The site on dynein light chain roadblock poses a problem of mixed chemistry. Its helical surface sets a methionine among polar amides and charges of both signs, and the adjoining loops are rich in acidic residues. A binder must cover the nonpolar surface while making up for the water it strips from the polar groups.

Target sequence: MSEVEATLQRINGHTGVLGTIIVNDEGEPVRATTVCNKDGTPVEDQVGTVKQYAELIPQLAQMARNMVRDLDPGNDLNFLRIRSLHHEIMVHSDPEFTLIVIQNPEATE

Starting antibody Fv: VH: QVQLVQSGAEVKKPGASVKVSCKAFGYTFTKYNIHWVRQAPGQGLEWVGWISPLLDVTRYAQKFQGRVTMTRDTSISTAYMELSRLRSDDTAVYYCARDPANSMDRLDSWGQGTMVTVSS VL: DIQMTQSPSSVSASVGDRVTIACQASQYISSELNWYQQRPGKAPQLLIYKASRLHSGVPSRFSGSGSGTDFTLTINSLQPEDFATYYCQQSYLSPWTFGGGTKLEIK

Computed backbone of the complex, before any changes:
Amino acid sequence: MSEVEATLQRINGHTGVLGTIIVNDEGEPVRATTVCNKDGTPVEDQVGTVKQYAELIPQLAQMARNMVRDLDPGNDLNFLRIRSLHHEIMVHSDPEFTLIVIQNPEATE
Amino acid sequence: QVQLVQSGAEVKKPGASVKVSCKAFGYTFTKYNIHWVRQAPGQGLEWVGWISPLLDVTRYAQKFQGRVTMTRDTSISTAYMELSRLRSDDTAVYYCARDPANSMDRLDSWGQGTMVTVSS
Amino acid sequence: DIQMTQSPSSVSASVGDRVTIACQASQYISSELNWYQQRPGKAPQLLIYKASRLHSGVPSRFSGSGSGTDFTLTINSLQPEDFATYYCQQSYLSPWTFGGGTKLEIK
């Protein structure tokens, strides 16, 4: 728990990070920072936004893991990055947790 | 409590089709994938395939490709497996089982099984 | 496809005995190996996942070990309810595949 919180704070301190969500192996968001719009203001529906990321992203990551192994059986998914028009979503999974970082793609310039 | 309840036993002739249902209770249906596993009498377990109820994505074992269709109805928390062009060696108990979609690593709850008998 | 080989195919043992069952994968599967118990006429039940993690509600007399290709299920101090067939299963690659089973019978 304290190691998780320390990691969360380090990530959330990076320029352009809009939010960070940790999802357990049961699909529950167990930790989340305030998710922000690009201008820094909090998104209006925090609970709904966090819930939607926690529902969709870990399942997508497992599909990606399967595809990587199908293409190259000796391989595994290390990191999944999704860049959309307005967000970059970075995903790391371990056996107990999925870490989701939401970032402003323009801030990475 | 978590429960998967399957439709009743079926007797079919070769060449027919069978559709087995699996209704989920006690958990959020879209958080788990549904796998189908069969067991011929006196034999071991054989994986048929799986479906993601959230994403409506399927994957089938090669030997069933072209003969099996897996579907679901999320409004009634029910998954289906349809197997066509049945042959006598399709005689088996067919199980549904759930797999946490966030890890895709284990079958942690199983239906009671549906006996499908194919005889001429 | 990954072939899973279990040994022995059957074993006779007495209540109180310690039993080990081996499972070998035809190729590397990391620790993505599960164990199931099937009593006669019943559906399989999950015992162990990820090689060594005990599923909720499973007695601590069951344990699993191994990684890579070689895996073991151990049952300490057998109880009457443990006489069943045991299957290993890999979740590393599609299609998921099962071992041939090990029937544990009362001596």

Residues are numbered sequentially along each chain, not by an antibody convention. All structures and binding outcomes here are computed predictions, and none has been measured. Each trial modifies the parent sequence, meaning the best design up to that point.

Trial 1 combines heavy-chain L54T with light-chain Y92P. L54 rests against target E55, L56 and Q59, while Y92 lies against target R69 and hydrogen-bonds to it through the backbone. The variant is predicted to bind more weakly and is set aside. It has no reliable modelled pose. Threonine offers less nonpolar surface and proline constrains the backbone, so either could be responsible.

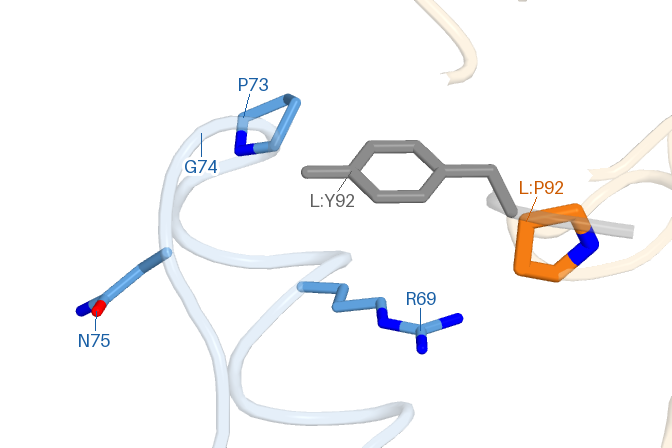
Light-chain Y92P is shown with the old side chain in gray, the new one in orange, and target R69, P73, G74 and N75 in blue. Each close-up shows one of several predicted models, with close polar atoms joined by dashes; some don't hold up in repeat predictions, and the text doesn't count them.

Trial 2 makes heavy-chain A101L+M104K in CDR-H3, where A101 touches target Q59 and M104 touches target Q62 and N66. The modelled interaction gets far weaker, and the parent sequence stays. The binder cannot be placed with confidence, but extra bulk and a partly buried charge against the helix are both plausible costs.

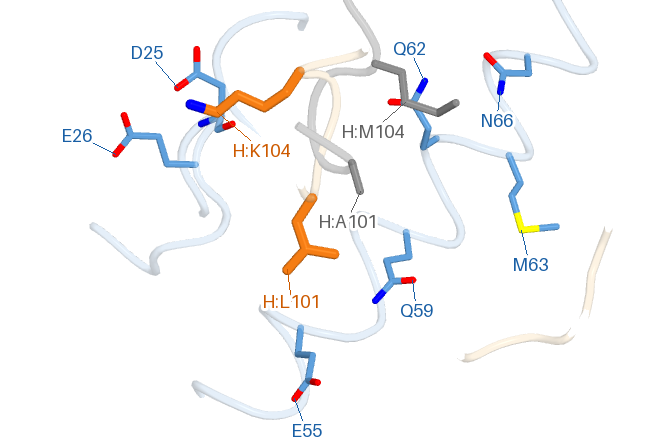
Heavy-chain A101L+M104K is shown with target residues including Q59, Q62, M63 and N66.

Trial 3 tests heavy-chain S52Y+M104I. S52 only grazes target Q59, and M104 lies along target Q62 and N66. The pair is predicted to impair binding severely and is dropped. No dependable pose results. The aromatic ring may crowd the helix, or the branched isoleucine may fit poorly where flexible methionine sits.

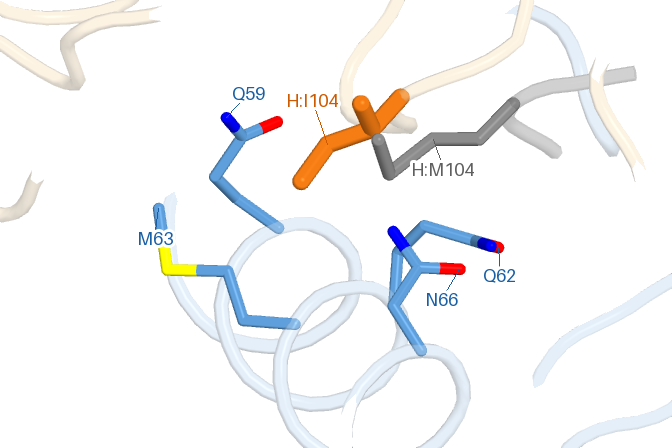
Heavy-chain M104I is shown beside target Q59, Q62, M63 and N66.

Trial 4, heavy-chain S52R+S103G, replaces serines with marginal contacts, S52 to target Q59 and S103 to target Q62 and R65. The variant is far inferior by the score and is not kept. Its placement is uncertain. Arginine may be too large for the space, and glycine may loosen CDR-H3.

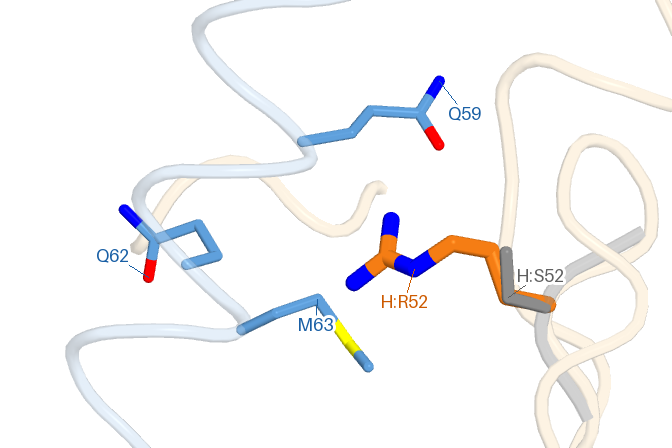
Heavy-chain S52R is overlaid on the parent's pose, near target Q59, Q62 and M63.

Trial 5 makes light-chain Y92R, at the CDR-L3 tyrosine that lies against target R69 and shares a backbone hydrogen bond with it. The variant is predicted to bind more tightly and becomes the parent sequence. Arginine keeps both contacts and adds hydrogen bonds to the backbone of target P73 and N75, which probably outweigh the nearby positive charge of R69. Elsewhere, heavy-chain R106 gains a salt bridge to target E26, while light-chain E32 loses one to target R65.

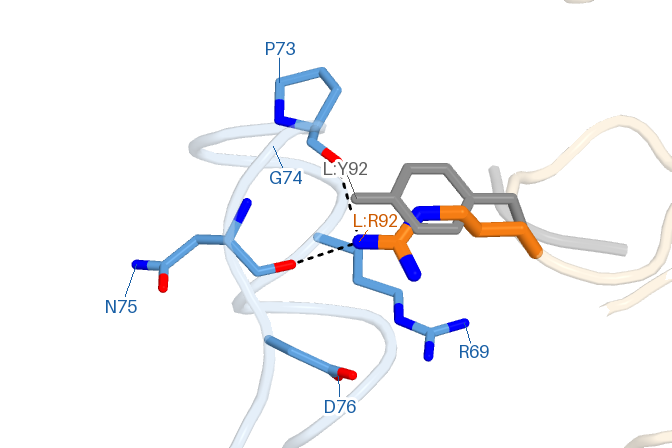
Light-chain Y92R is shown with target R69, P73, G74, N75 and D76.

Trial 6 pairs heavy-chain K31R with light-chain S31D. The lysine forms a salt bridge with target E28 and a hydrogen bond to the backbone of target G27, whereas the serine has no persistent contact. The modelled interaction gets stronger, and both substitutions are carried forward. Arginine keeps the E28 bridge and rests against G27, and the aspartate finds no steady partner. Light-chain R92 gains a salt bridge to target D76, as heavy-chain R106 loses its bridge to target E26. These contacts do not show which substitution matters.

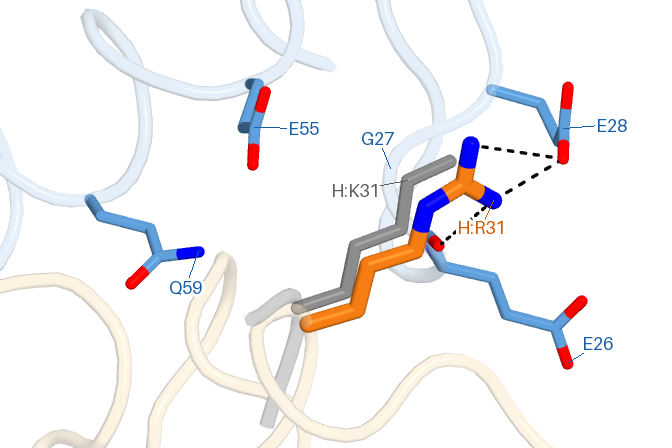
Heavy-chain K31R is shown near target E26, G27, E28, E55 and Q59.

Trial 7 introduces heavy-chain S52N+N102A. S52 brushes target Q59, while N102 touches target D25 and P58, hydrogen-bonds to the backbone of target N24, and uses its own backbone to bond with target Q62. The pair is predicted to improve binding and joins the parent sequence. N52 hydrogen-bonds to Q59 and contacts target M63, while A102 retains only the Q62 bond. A compact amide plausibly suits the neighbouring glutamine, although neither substitution is tested alone here.

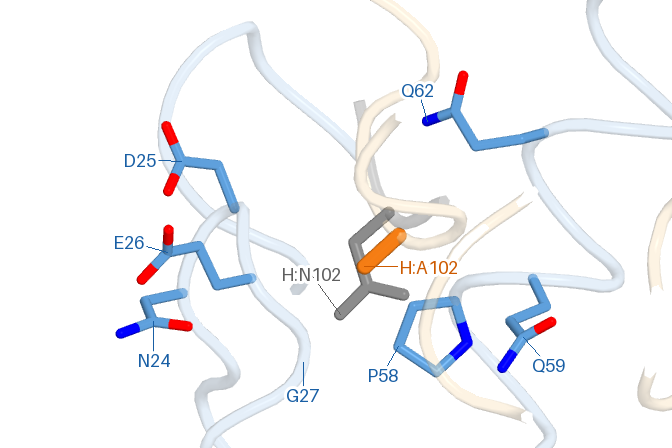
Heavy-chain N102A is shown with target residues including N24, D25, P58 and Q62.

Trial 8 makes heavy-chain D105S, replacing a carboxylate that sits near the similarly charged target D25. The variant is inferior by the score, so D105 stays. Serine makes no lasting target contact, and the contacts do not explain the loss. The aspartate may help shape CDR-H3.

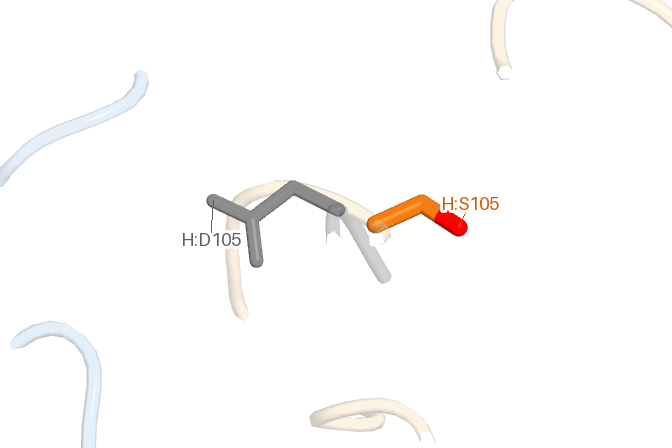
Heavy-chain D105S is shown with no target residue close enough to draw.

Trial 9 tests heavy-chain L54I+S103Y. L54 now touches target E55 and Q59, and S103 lies against target D25 and hydrogen-bonds to its backbone. The variant is predicted to bind far more weakly and is discarded. Isoleucine trades Q59 for target L56. Tyrosine still touches D25 but bonds to the backbone of target E96 instead. The salt bridge from heavy-chain R106 to target E26, present again in the parent, disappears. The ring may displace CDR-H3, though the isoleucine could also contribute.

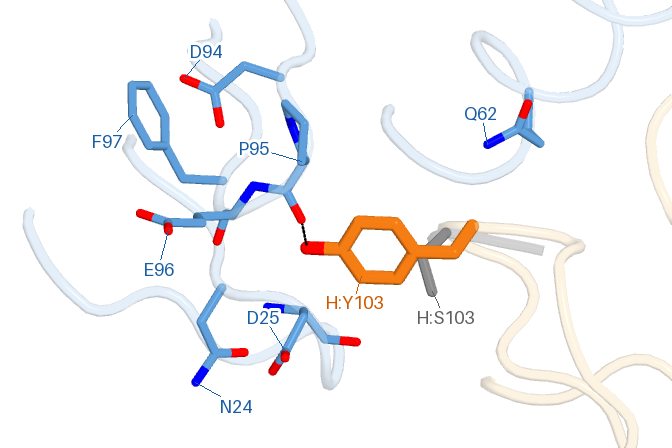
Heavy-chain S103Y is shown with target residues including D25, Q62, P95 and E96.

Trial 10, heavy-chain R31K, restores lysine at the position that pairs with target E28. Predicted binding is about the same, and the parent sequence keeps arginine. Lysine preserves the salt bridge and hydrogen-bonds to the backbone of target G27, so either cation appears to serve. This hints that light-chain S31D contributes in trial 6, although the surrounding sequence differs.

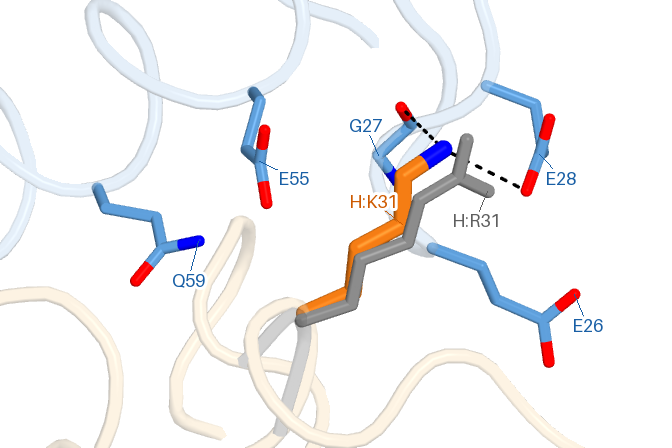
Heavy-chain R31K is shown near target E26, G27, E28, E55 and Q59.

Trial 11 makes heavy-chain R106H, at an arginine that forms salt bridges with target D25 and E26. The modelled interaction gets much weaker, and R106 is retained. Histidine has no steady target contact, and the backbone bond from heavy-chain A102 to target Q62 is also lost. Being shorter and mostly neutral, histidine probably lacks the reach and charge to hold this acidic loop.

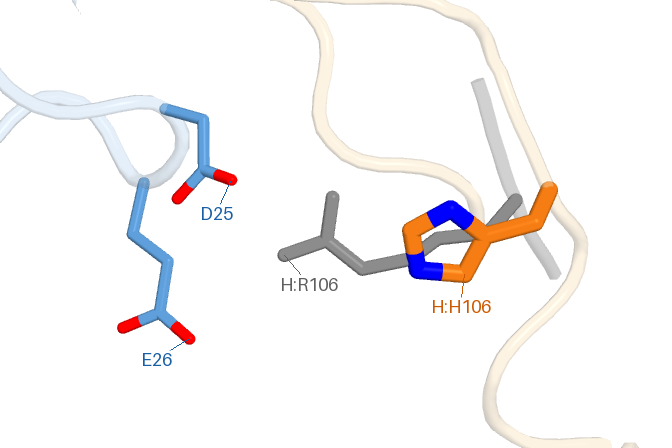
Heavy-chain R106H is shown beside target D25 and E26.

Trial 12 combines heavy-chain S103T with light-chain L93E. S103 hydrogen-bonds to the backbone of target D25, and L93 leans on target R69. The combination is far inferior by the score and is dropped. Threonine touches D25 without that bond, though its backbone bonds to target R65. Glutamate makes no steady contact despite being opposite in charge to R69, and heavy-chain R106 loses its bridge to target E26. A shifted CDR-H3, lost leucine packing or both could explain the result.

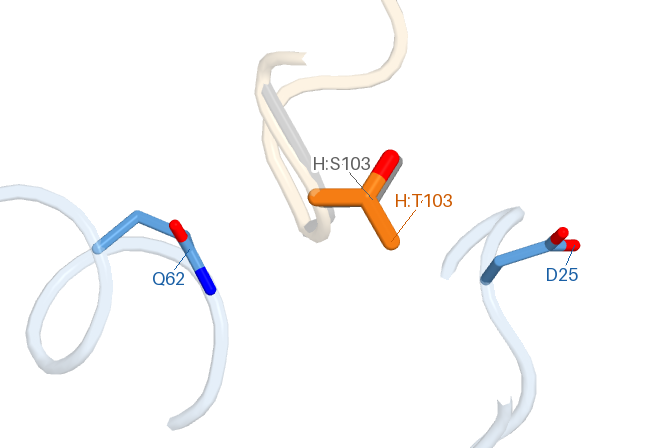
Heavy-chain S103T is shown with target D25 and Q62.

Trial 13 introduces heavy-chain R31Y+N52Y. R31 pairs with target E28, while N52 hydrogen-bonds to target Q59 and touches target M63. The substitutions are predicted to impair binding greatly, and neither is kept. No reliable pose is available. Tyrosine cannot supply the charge at position 31, and it may be too bulky at position 52.

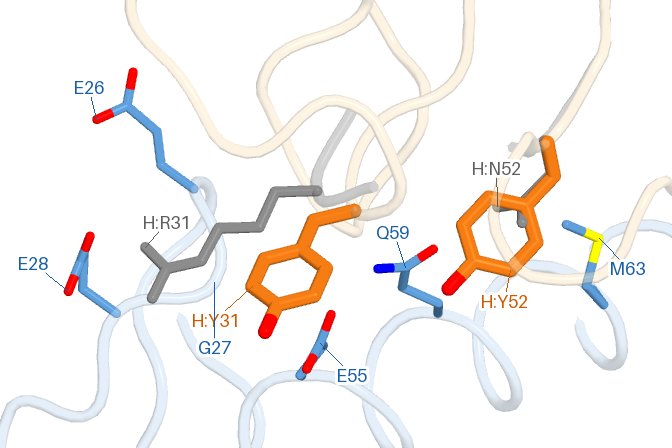
Heavy-chain R31Y+N52Y is overlaid on the parent's pose, with target residues including E28, Q59 and M63.

Trial 14 makes heavy-chain N52L, exchanging the amide that meets target Q59 and M63 for a hydrocarbon of similar shape. The variant is predicted to bind far more weakly, so asparagine stays. The binder's placement becomes uncertain. The position seems to need a small hydrogen-bonding group, consistent with the results for variants carrying tyrosine or arginine there.

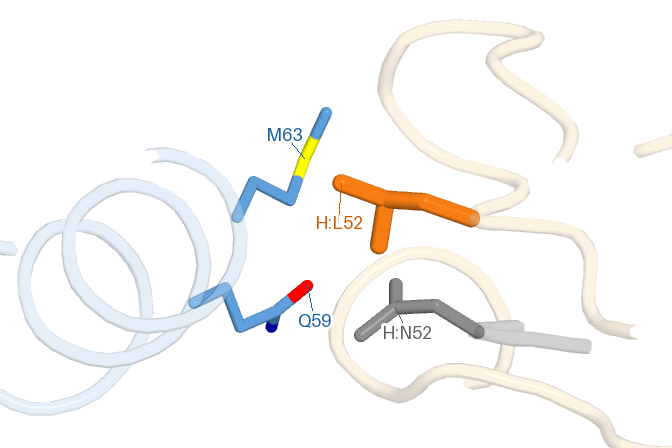
Heavy-chain N52L is shown beside target Q59 and M63.

Trial 15 tests heavy-chain A101L alone, at the alanine lying against target Q59. The modelled interaction gets far weaker, and the parent sequence is unchanged. Leucine still touches Q59, but heavy-chain W50 and N52 lose contact with target M63, and heavy-chain R31 loses its bridge to target E28. The larger side chain probably wedges the surfaces apart, which could also account for trial 2.

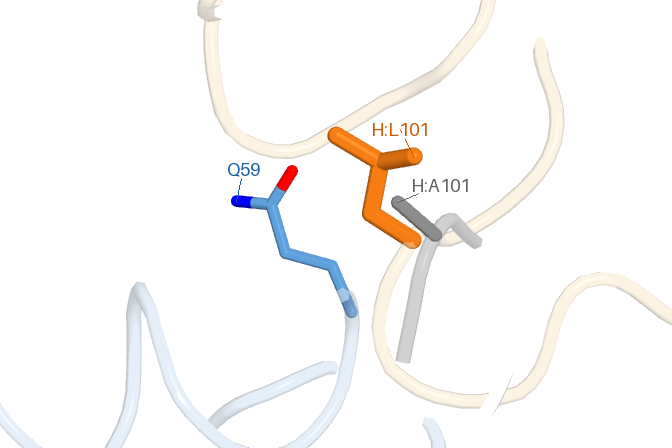
Heavy-chain A101L is shown beside target Q59.

The best design overall comes from trial 7 and is predicted to bind far more tightly than the start. It carries heavy-chain K31R+S52N+N102A and light-chain S31D+Y92R.

Final sequence: VH: QVQLVQSGAEVKKPGASVKVSCKAFGYTFTRYNIHWVRQAPGQGLEWVGWINPLLDVTRYAQKFQGRVTMTRDTSISTAYMELSRLRSDDTAVYYCARDPAASMDRLDSWGQGTMVTVSS VL: DIQMTQSPSSVSASVGDRVTIACQASQYISDELNWYQQRPGKAPQLLIYKASRLHSGVPSRFSGSGSGTDFTLTINSLQPEDFATYYCQQSRLSPWTFGGGTKLEIK

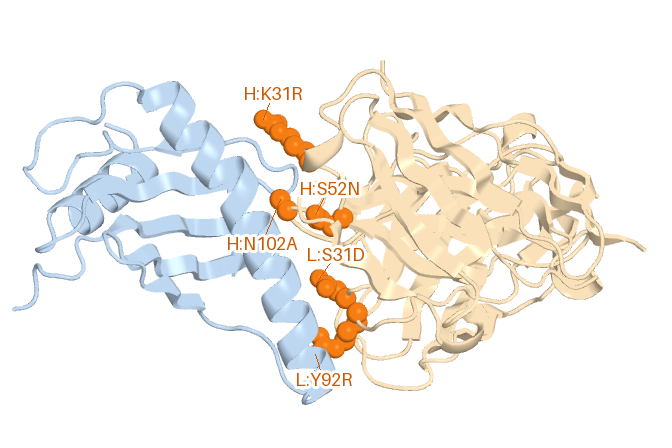
The whole final complex is shown with the target in pale blue, the binder in pale orange and the side chains that differ from the start as orange spheres.

Against the target helix bearing Q59, Q62 and M63, the predictions favor compact heavy-chain residues: asparagine at 52 to bond with Q59, and alanine at 101 to allow a close approach. Heavy-chain W50, L54, L55 and M104 supply the surrounding packing, and alanine suffices for the backbone bond at 102. At the target's acidic D25, E26 and E28, they favor heavy-chain arginine at 106 and either arginine or lysine at 31, with S103 bonding to the loop backbone. On the light chain, they favor arginine at 92, which reaches the target loop from P73 to D76, while E32 and L93 engage target R69.

The clearest changes to avoid, by these predictions, are heavy-chain leucine at 52 or 101, histidine at 106, and serine in place of D105 despite its apparent charge conflict. Substitutions at heavy-chain 54, 103 and 104 and light-chain 93 fare poorly only as tested in pairs, as do heavy-chain R31Y and light-chain Y92P, so their individual costs remain unresolved.